User: The target is a cupin type-2 domain-containing protein from Bacteria, possibly one domain of a longer chain.
Target sequence: MADTTLTKIDSRYSPTGPDGEKYLASGIHIAMRMWENEQPGEAKEPSVRPYETVGYVLQGRAELHLEGQMVLLEPGNSWVVPRGTSHTYKVLEAFSAVEATSPPAQVHGRDEE
Starting design, a 64-residue minibinder: SHLIRIPEDEAVALRYFQELMELAREGSLRSLITEPDKDGVPMFDVRPRPDASDAALRAIRAMQ

In silico complex, binder last:
């Protein structure tokens, strides 16, 4: 049976994951998360994920480190993390962004690795 | 509409969300909306389809 669900997720009332991420709209093939007010600090250990990510910066500044390259992310910027790439972020100023992943990161436990 | 309080326990809230997304994927839901109730409590506002199975309806009620 086809999925014809009308879905609206308000970030003020969305479920929150263990790292503080807000779970936004989720479909079969793509899902969205929100990172809100992430504080400055050292980059986390790099990770490799079985999904592609696109993101859009709402506020703050962060460095994306990806496969030995670096780019500064600022409000209004968007980025891509290709599936299977080694990457991490270093927050420079309290950072908020929305991300979409394909396949959905949170639905099948893909972030637990 | 079925109103489900979003649990404060993060793992339980995520499990409810995942279950609701699975109901949507199988075609059991007309809508799934997050919103506060009259007292500001975060809720999943869930509307099953008219032809939703008894199992789907029971799963929804079990979260209430």
Structures and outcomes alike are computed here, and no experiment has checked any of them. Step 1 makes one substitution in the starting design, the first reference: P42S, in strand 3. Does P42S help or hurt?

Model: It hurts, and the predicted loss is large. In the reference, the binder's P42 rests against the target's Y13. With S42 the model no longer places the complex reliably, so no new contact can be read. A likely reason is that serine is more polar than proline and suits the aromatic Y13 less well. The starting design stays the reference.

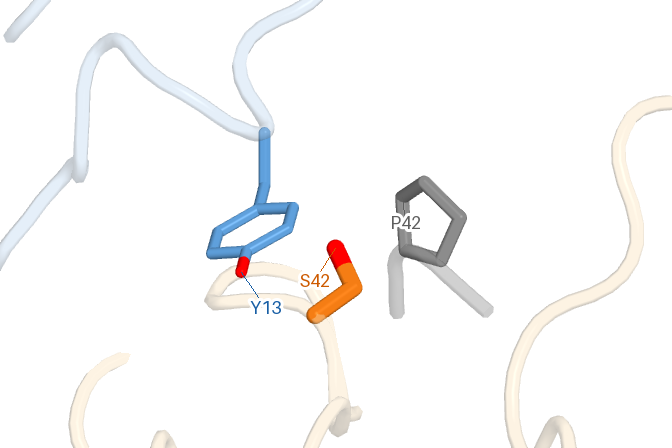
Close-up of P42S laid onto the earlier design's pose, with the old side chain in gray, the new one in orange and the target's Y13 in blue. In every panel, a dashed line is a polar contact in that particular model; the text counts only contacts that most of the models share.

User: Step 2 combines E10K and F17K, both in helix 1. Is the pair likely to strengthen binding?

Model: No, it probably weakens it. F17 sits among the target's I9, P15 and Y23, while E10 only skims T16 and G17. Neither lysine has a dependable modelled position. Putting a charge where F17 packed against largely greasy neighbors is a plausible cause, but the two substitutions came together, so the blame can't be divided. The reference is unchanged.

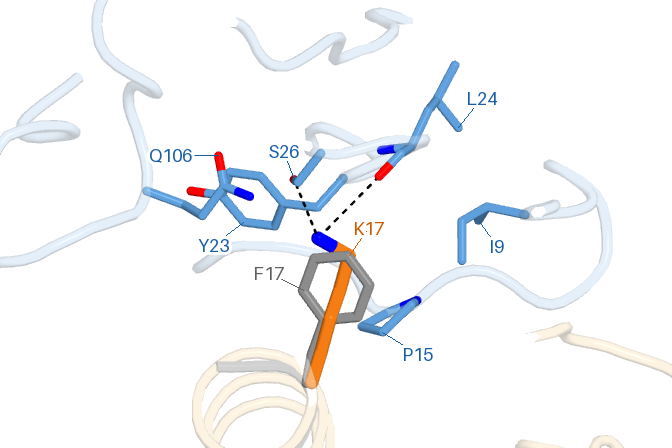
Close-up of F17K beside the target's I9, P15, Y23, L24, S26 and Q106.

User: Step 3 is D9Y, in the loop just before helix 1. Is the D9Y variant a stronger or weaker binder than the reference?

Model: Stronger, by prediction. Yet neither D9 nor Y9 holds a steady contact with the target. The visible change is elsewhere: the binder's T34 now also packs against the target's Y13, and its side chain hydrogen-bonds to Y13's backbone. The benefit therefore looks indirect, and the contacts don't show how it arises. D9Y is carried forward in the new reference.

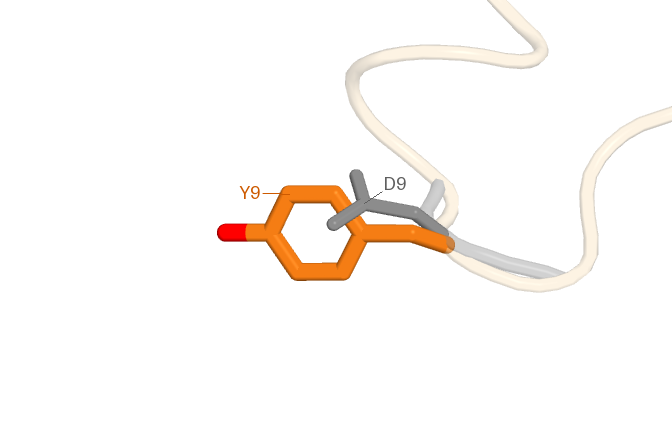
Close-up of D9Y, with no target residue near enough to be drawn.

User: Step 4 brings three substitutions: E22R in helix 1, G27N in the loop after it, and I33V in strand 2. Would one anticipate this variant to bind the target less well than the reference?

Model: No, comparable binding is anticipated. E22 lies loosely near the target's V107 and H108, and R22 finds no steady partner. G27 only brushes M1 and A2, whereas N27's side chain hydrogen-bonds to T4, at both its side chain and its backbone. V33 still packs on K8, as I33 did. The new polar bonds bring no predicted net gain, perhaps because other changes offset them. None of the three is kept.

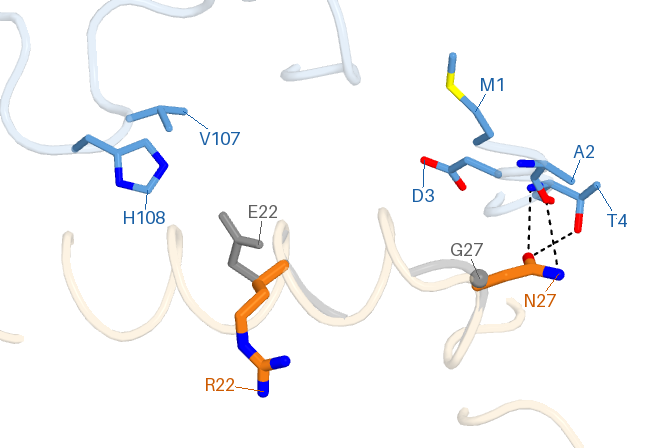
Close-up of G27N and E22R near the target's M1, A2, D3, T4, V107 and H108.

User: Step 5 pairs E10P with Q18R, both in helix 1. Does the pair help or hurt?

Model: It helps, according to the model. E10 packs on the target's P18, and P10 packs on both G17 and P18. Q18's side chain hydrogen-bonds to the backbone of Q106; R18 bonds instead to the backbone of V107, packs on V107 and forms a salt bridge with E112. Opposite charges would favor that last contact, though the pair can't be credited residue by residue. Both substitutions enter the reference.

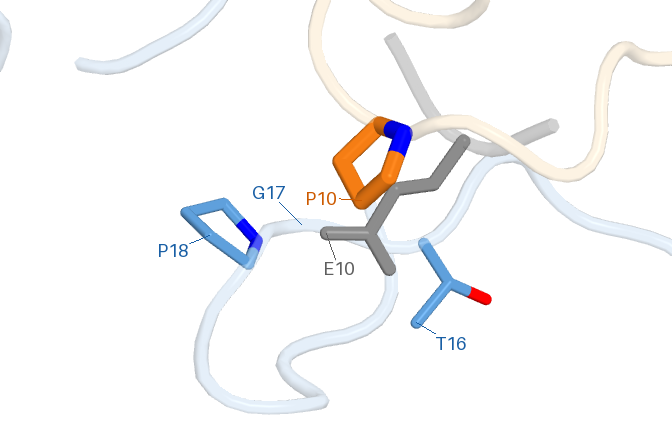
Close-up of E10P beside the target's T16, G17 and P18.

User: Step 6 joins I6L, in the loop near the start of the chain, with R25T in helix 1. Is this pair likely to strengthen binding?

Model: No, it probably weakens it. I6 touches the target's S14 and P15, but L6 keeps only P15. T25 still packs on I28, as R25 did, and adds G27. Elsewhere, R18 gains a hydrogen bond to Y23, A24's backbone gains one to T5, and L14 reaches P15. Against that, P10 loses G17 and P18, and F17 loses S26. The lost packing may outweigh the gains. The reference stands.

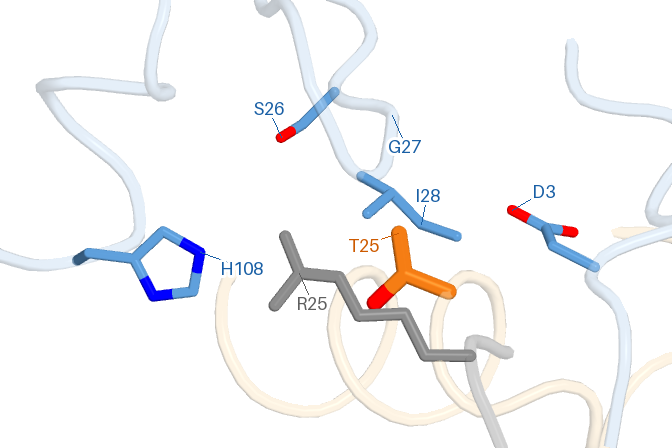
Close-up of R25T near the target's D3, S26, G27, I28 and H108.

User: Step 7 makes L14K and F17R, both in helix 1. Is the variant a stronger or weaker binder than the reference?

Model: Weaker, by a wide predicted margin. L14 packs on the target's Y23 and Q106, and F17 on I9, P15, Y23, S26 and V107. With K14 and R17 the model finds no trustworthy arrangement. Two positive charges replacing two greasy side chains probably cost much of this packing, though the substitutions aren't tested apart. The reference keeps L14 and F17.

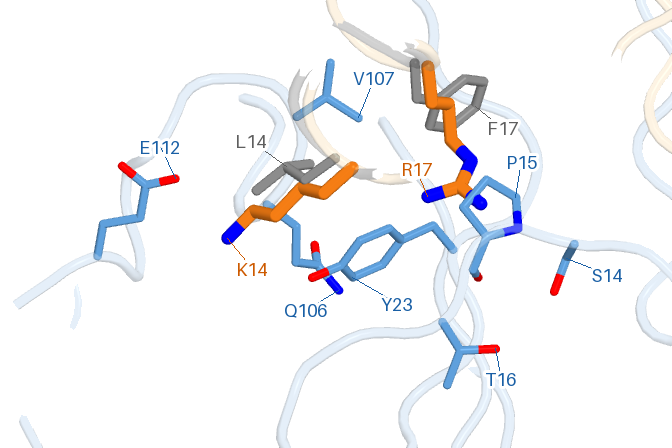
Close-up of F17R and L14K laid onto the earlier design's pose, with the target's S14, P15, T16, Y23, Q106, V107 and E112.

User: Step 8 is A24R, in helix 1. Would one anticipate the A24R variant to bind the target less well than the reference?

Model: No, comparable binding is anticipated. A24 makes one small contact, with the target's T5. R24 makes many: a salt bridge with D3, hydrogen bonds to T7 and to the backbone of S26, and packing on D3, T5 and I28. Meanwhile F17 loses its contact with I9. That loss may offset part of the gain, but the contacts don't fully explain the level result. A24 stays in the reference.

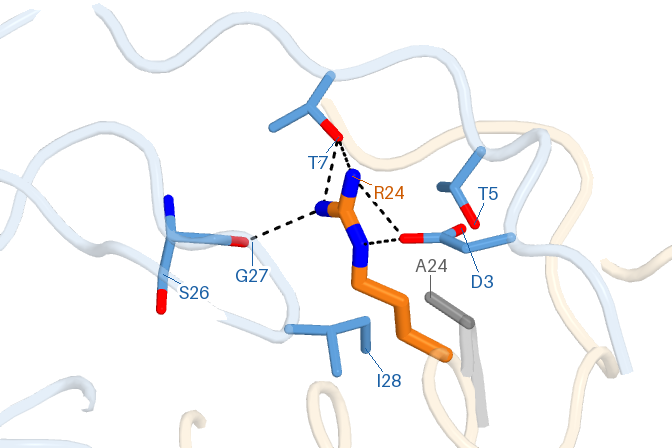
Close-up of A24R near the target's D3, T5, T7, S26, G27 and I28.

User: Step 9 is S31I, in strand 2. Does S31I help or hurt?

Model: Neither; the prediction is about level. S31 packs on the target's L6, while the larger I31 lies only loosely near T5 and L6. The extra greasy surface apparently finds no firm place to settle, which would fit the lack of gain. S31 remains in the reference.

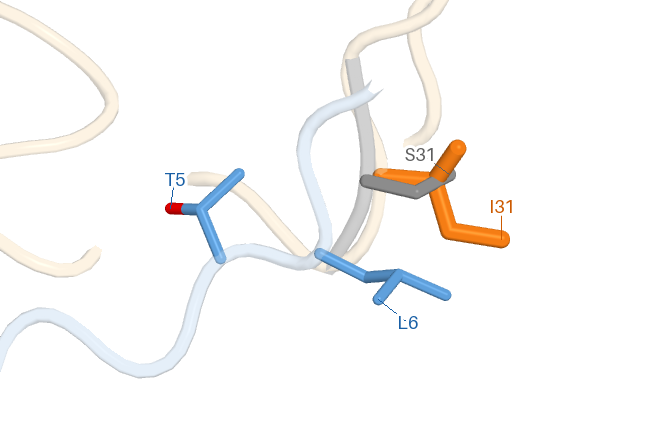
Close-up of S31I beside the target's T5 and L6.

User: Step 10 returns to strand 2 with S31T and L32I together. Is the pair likely to strengthen binding?

Model: Yes, likely. T31 packs on the target's L6, just as S31 did. I32 keeps the backbone-to-backbone hydrogen bonds with L6 and K8 that L32 made, and adds packing on T5. That extra contact is a reasonable explanation, but S31T isn't isolated from L32I. Both substitutions are carried forward.

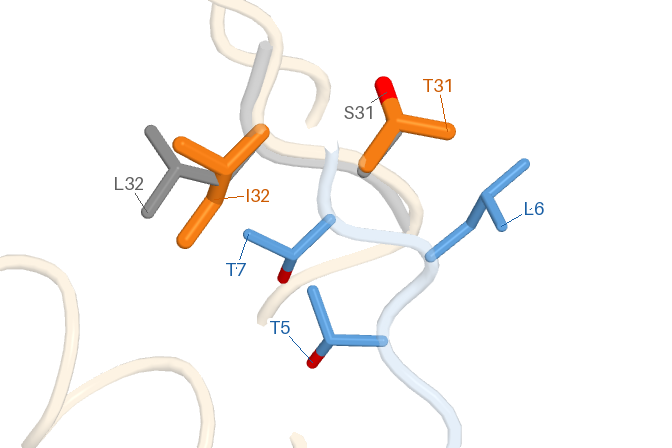
Close-up of L32I and S31T beside the target's T5, L6 and T7.

User: Step 11 combines A24M, in helix 1, with E35Q, in strand 2. Is the variant a stronger or weaker binder than the reference?

Model: Weaker, by prediction. A24 touches only the target's T5, and M24 packs on T5, G27 and I28. Position 35 grazes Y13 with either side chain. T31, however, loses its packing on L6. The bulkier methionine may disturb its surroundings, but with E35Q alongside, that remains a guess. The reference is unchanged.

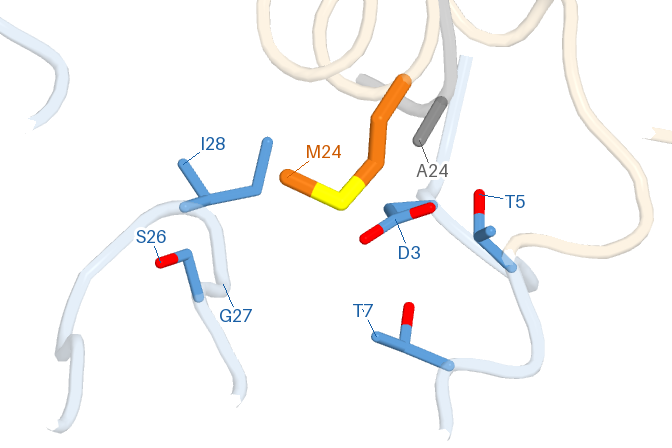
Close-up of A24M near the target's D3, T5, T7, S26, G27 and I28.

User: Step 12 makes T31N and P36L, both in strand 2. Would one anticipate this variant to bind the target less well than the reference?

Model: Yes, the model predicts much poorer binding. The altered residues themselves look unchanged: N31 packs on the target's L6 as T31 did, and L36 on Y13 as P36 did. The losses lie elsewhere, where I6 gives up S14 and P10 gives up G17 and P18. The contacts don't say which substitution causes this. T31 and P36 stay.

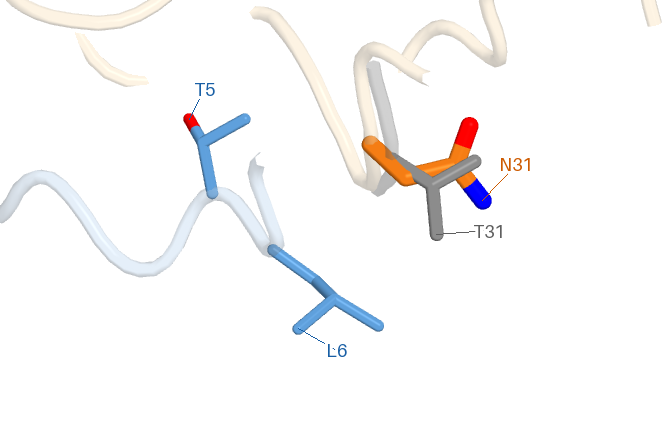
Close-up of T31N beside the target's T5 and L6.

User: Step 13 has three substitutions: R18N in helix 1, P42A in strand 3 and R49K in a later loop. Does the trio help or hurt?

Model: It helps, by prediction. In this reference R18 hovers near the target's Q106 and G109 without a firm contact; N18's side chain hydrogen-bonds to the backbone of Q106. A42 still packs on Y13, as P42 did. K49 keeps R49's hydrogen bond to T4 and adds one to the backbone of A2. The added polar contacts may account for the gain, shared among three changes. All three join the reference.

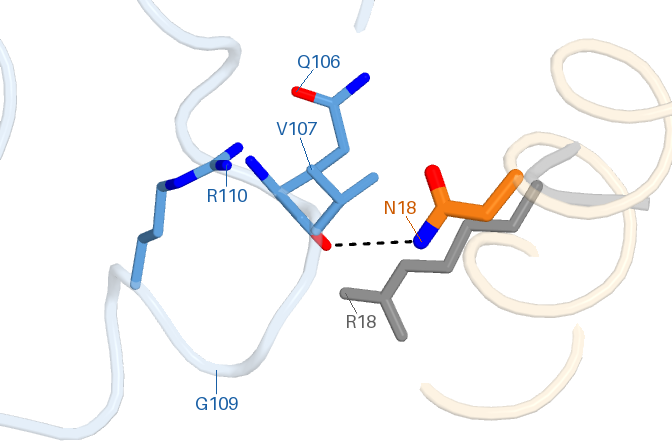
Close-up of R18N near the target's Q106, V107, G109 and R110.

User: Step 14 groups R25S in helix 1, T34S in strand 2 and F44L in strand 3. Is the trio likely to strengthen binding?

Model: No, it probably weakens it severely. R25 packs on the target's I28, and F44 on P15. T34 packs on I9 and Y13, hydrogen-bonds through its side chain to the backbones of D10 and Y13, and pairs backbone-to-backbone with K8. The variant has no reliable modelled pose. All three new side chains are smaller, so lost packing is a fair suspicion, but no single one can be blamed. The reference holds.

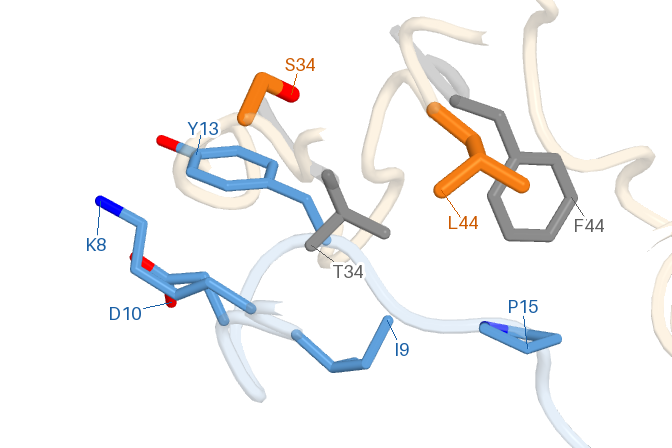
Close-up of T34S and F44L laid onto the earlier design's pose, with the target's K8, I9, D10, Y13 and P15.

User: Step 15 pairs I32W, in strand 2, with F44R, in strand 3. Is the variant a stronger or weaker binder than the reference?

Model: Weaker, and by a large predicted margin. I32 packs on the target's T5 and shares backbone hydrogen bonds with L6 and K8, while F44 packs on P15. Neither replacement can be placed with confidence. Tryptophan may be too large at position 32, and arginine's charge a poor substitute for phenylalanine against P15; the pair leaves both possibilities open. I32 and F44 remain.

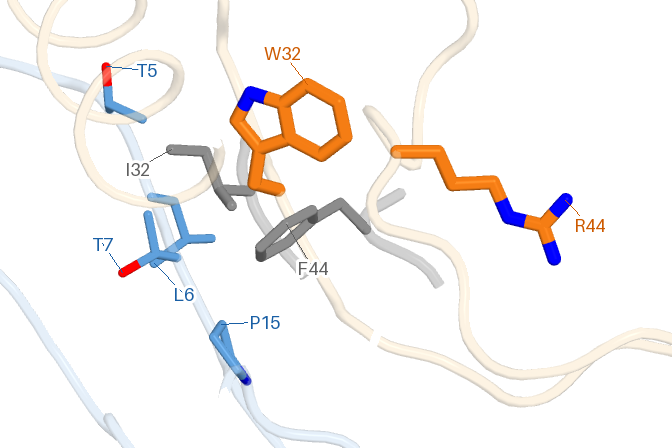
Close-up of I32W and F44R beside the target's T5, L6, T7 and P15.

User: Step 16 is L29S, in the loop leading into strand 2. Would one anticipate the L29S variant to bind the target less well than the reference?

Model: Yes, the predicted loss of binding is large. The direct contact survives: residue 29's backbone hydrogen-bonds to the target's T5 with either side chain. L14 even gains contact with G17. But I6 loses S14, and K49 loses its hydrogen bonds to T4 and the backbone of A2. Leucine's greasy side chain evidently matters in the model, though its own target contacts don't show why. L29 stays.

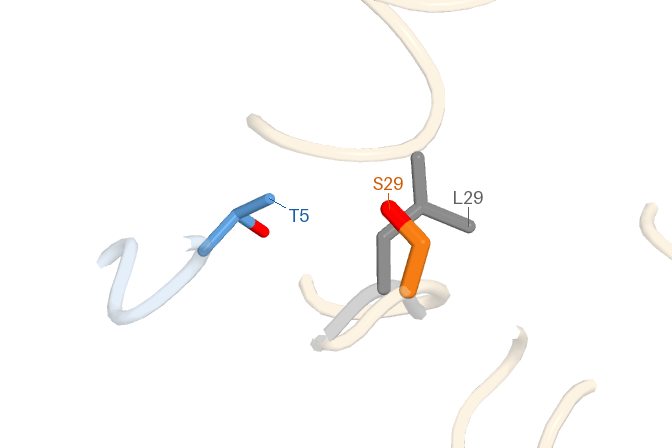
Close-up of L29S beside the target's T5.

User: Step 17 makes R30K and I32T, both in strand 2. Does the pair help or hurt?

Model: It hurts, with a large predicted loss. R30 shares backbone hydrogen bonds with the target's L6; I32 does so with L6 and K8, and also packs on T5. The variant yields no dependable pose. Threonine is less greasy than isoleucine, which may weaken the packing on T5, but R30K can't be excluded as a cause. The reference is unchanged.

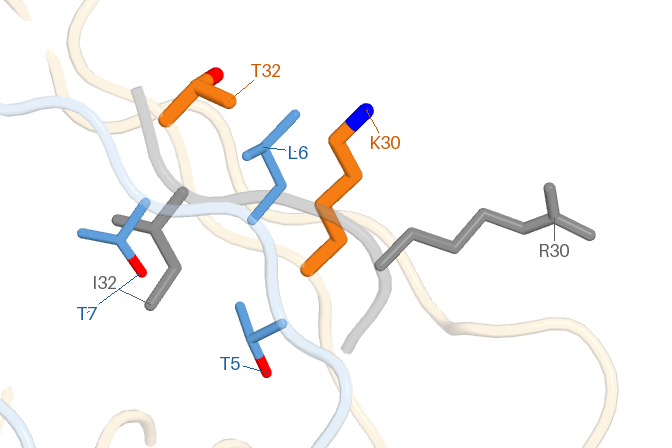
Close-up of I32T and R30K laid onto the earlier design's pose, with the target's T5, L6 and T7.

User: Which design is best overall, and what does it carry?

Model: The reference set at step 13. It differs from the start by D9Y, E10P, Q18N (by way of R18), S31T, L32I, P42A and R49K, and is predicted to bind far better than the starting design.
Final design: SHLIRIPEYPAVALRYFNELMELAREGSLRTIITEPDKDGVAMFDVRPKPDASDAALRAIRAMQ

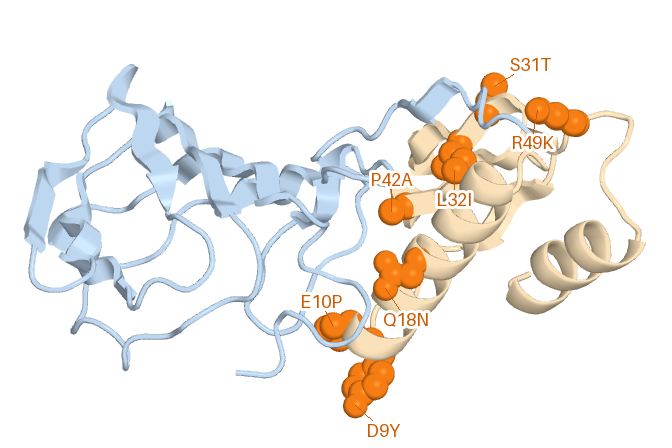
The whole final complex, with the target in pale blue, the binder in pale orange and the side chains that differ from the start as orange spheres.

User: What, then, does this target want from a binder?

Model: The predictions favor a greasy helix face, a well-paired strand and a few polar contacts at the edges. On helix 1, L14 and F17 cover the target's Y23, with F17 also reaching P15 and S26; positive charges there appear only in losing combinations. Position 24 needs little: alanine suffices, arginine is neutral, and methionine appears in a pair that is predicted to lose ground. Position 18 suits a polar side chain that can reach the backbone near Q106.

Strand 2 should keep its backbone pairing with L6 and K8. At position 32, isoleucine looks best, while tryptophan and threonine each appear in a failed pair. Position 31 is more forgiving, since serine and isoleucine are predicted to be about level. T34, P36 and residue 42 surround Y13, where proline or alanine at 42 is tolerated but serine alone is predicted to be very costly. F44 against P15 is best left aromatic, with the caution that its replacements were never tried alone. L29 should stay leucine, the clearest single-residue lesson alongside P42S. At position 49, lysine can hydrogen-bond to T4 and A2.

Above all, avoid charge or extra polarity in the greasy patches, and don't judge a substitution by its own new contacts alone: A24R gains many and is predicted to gain nothing in binding.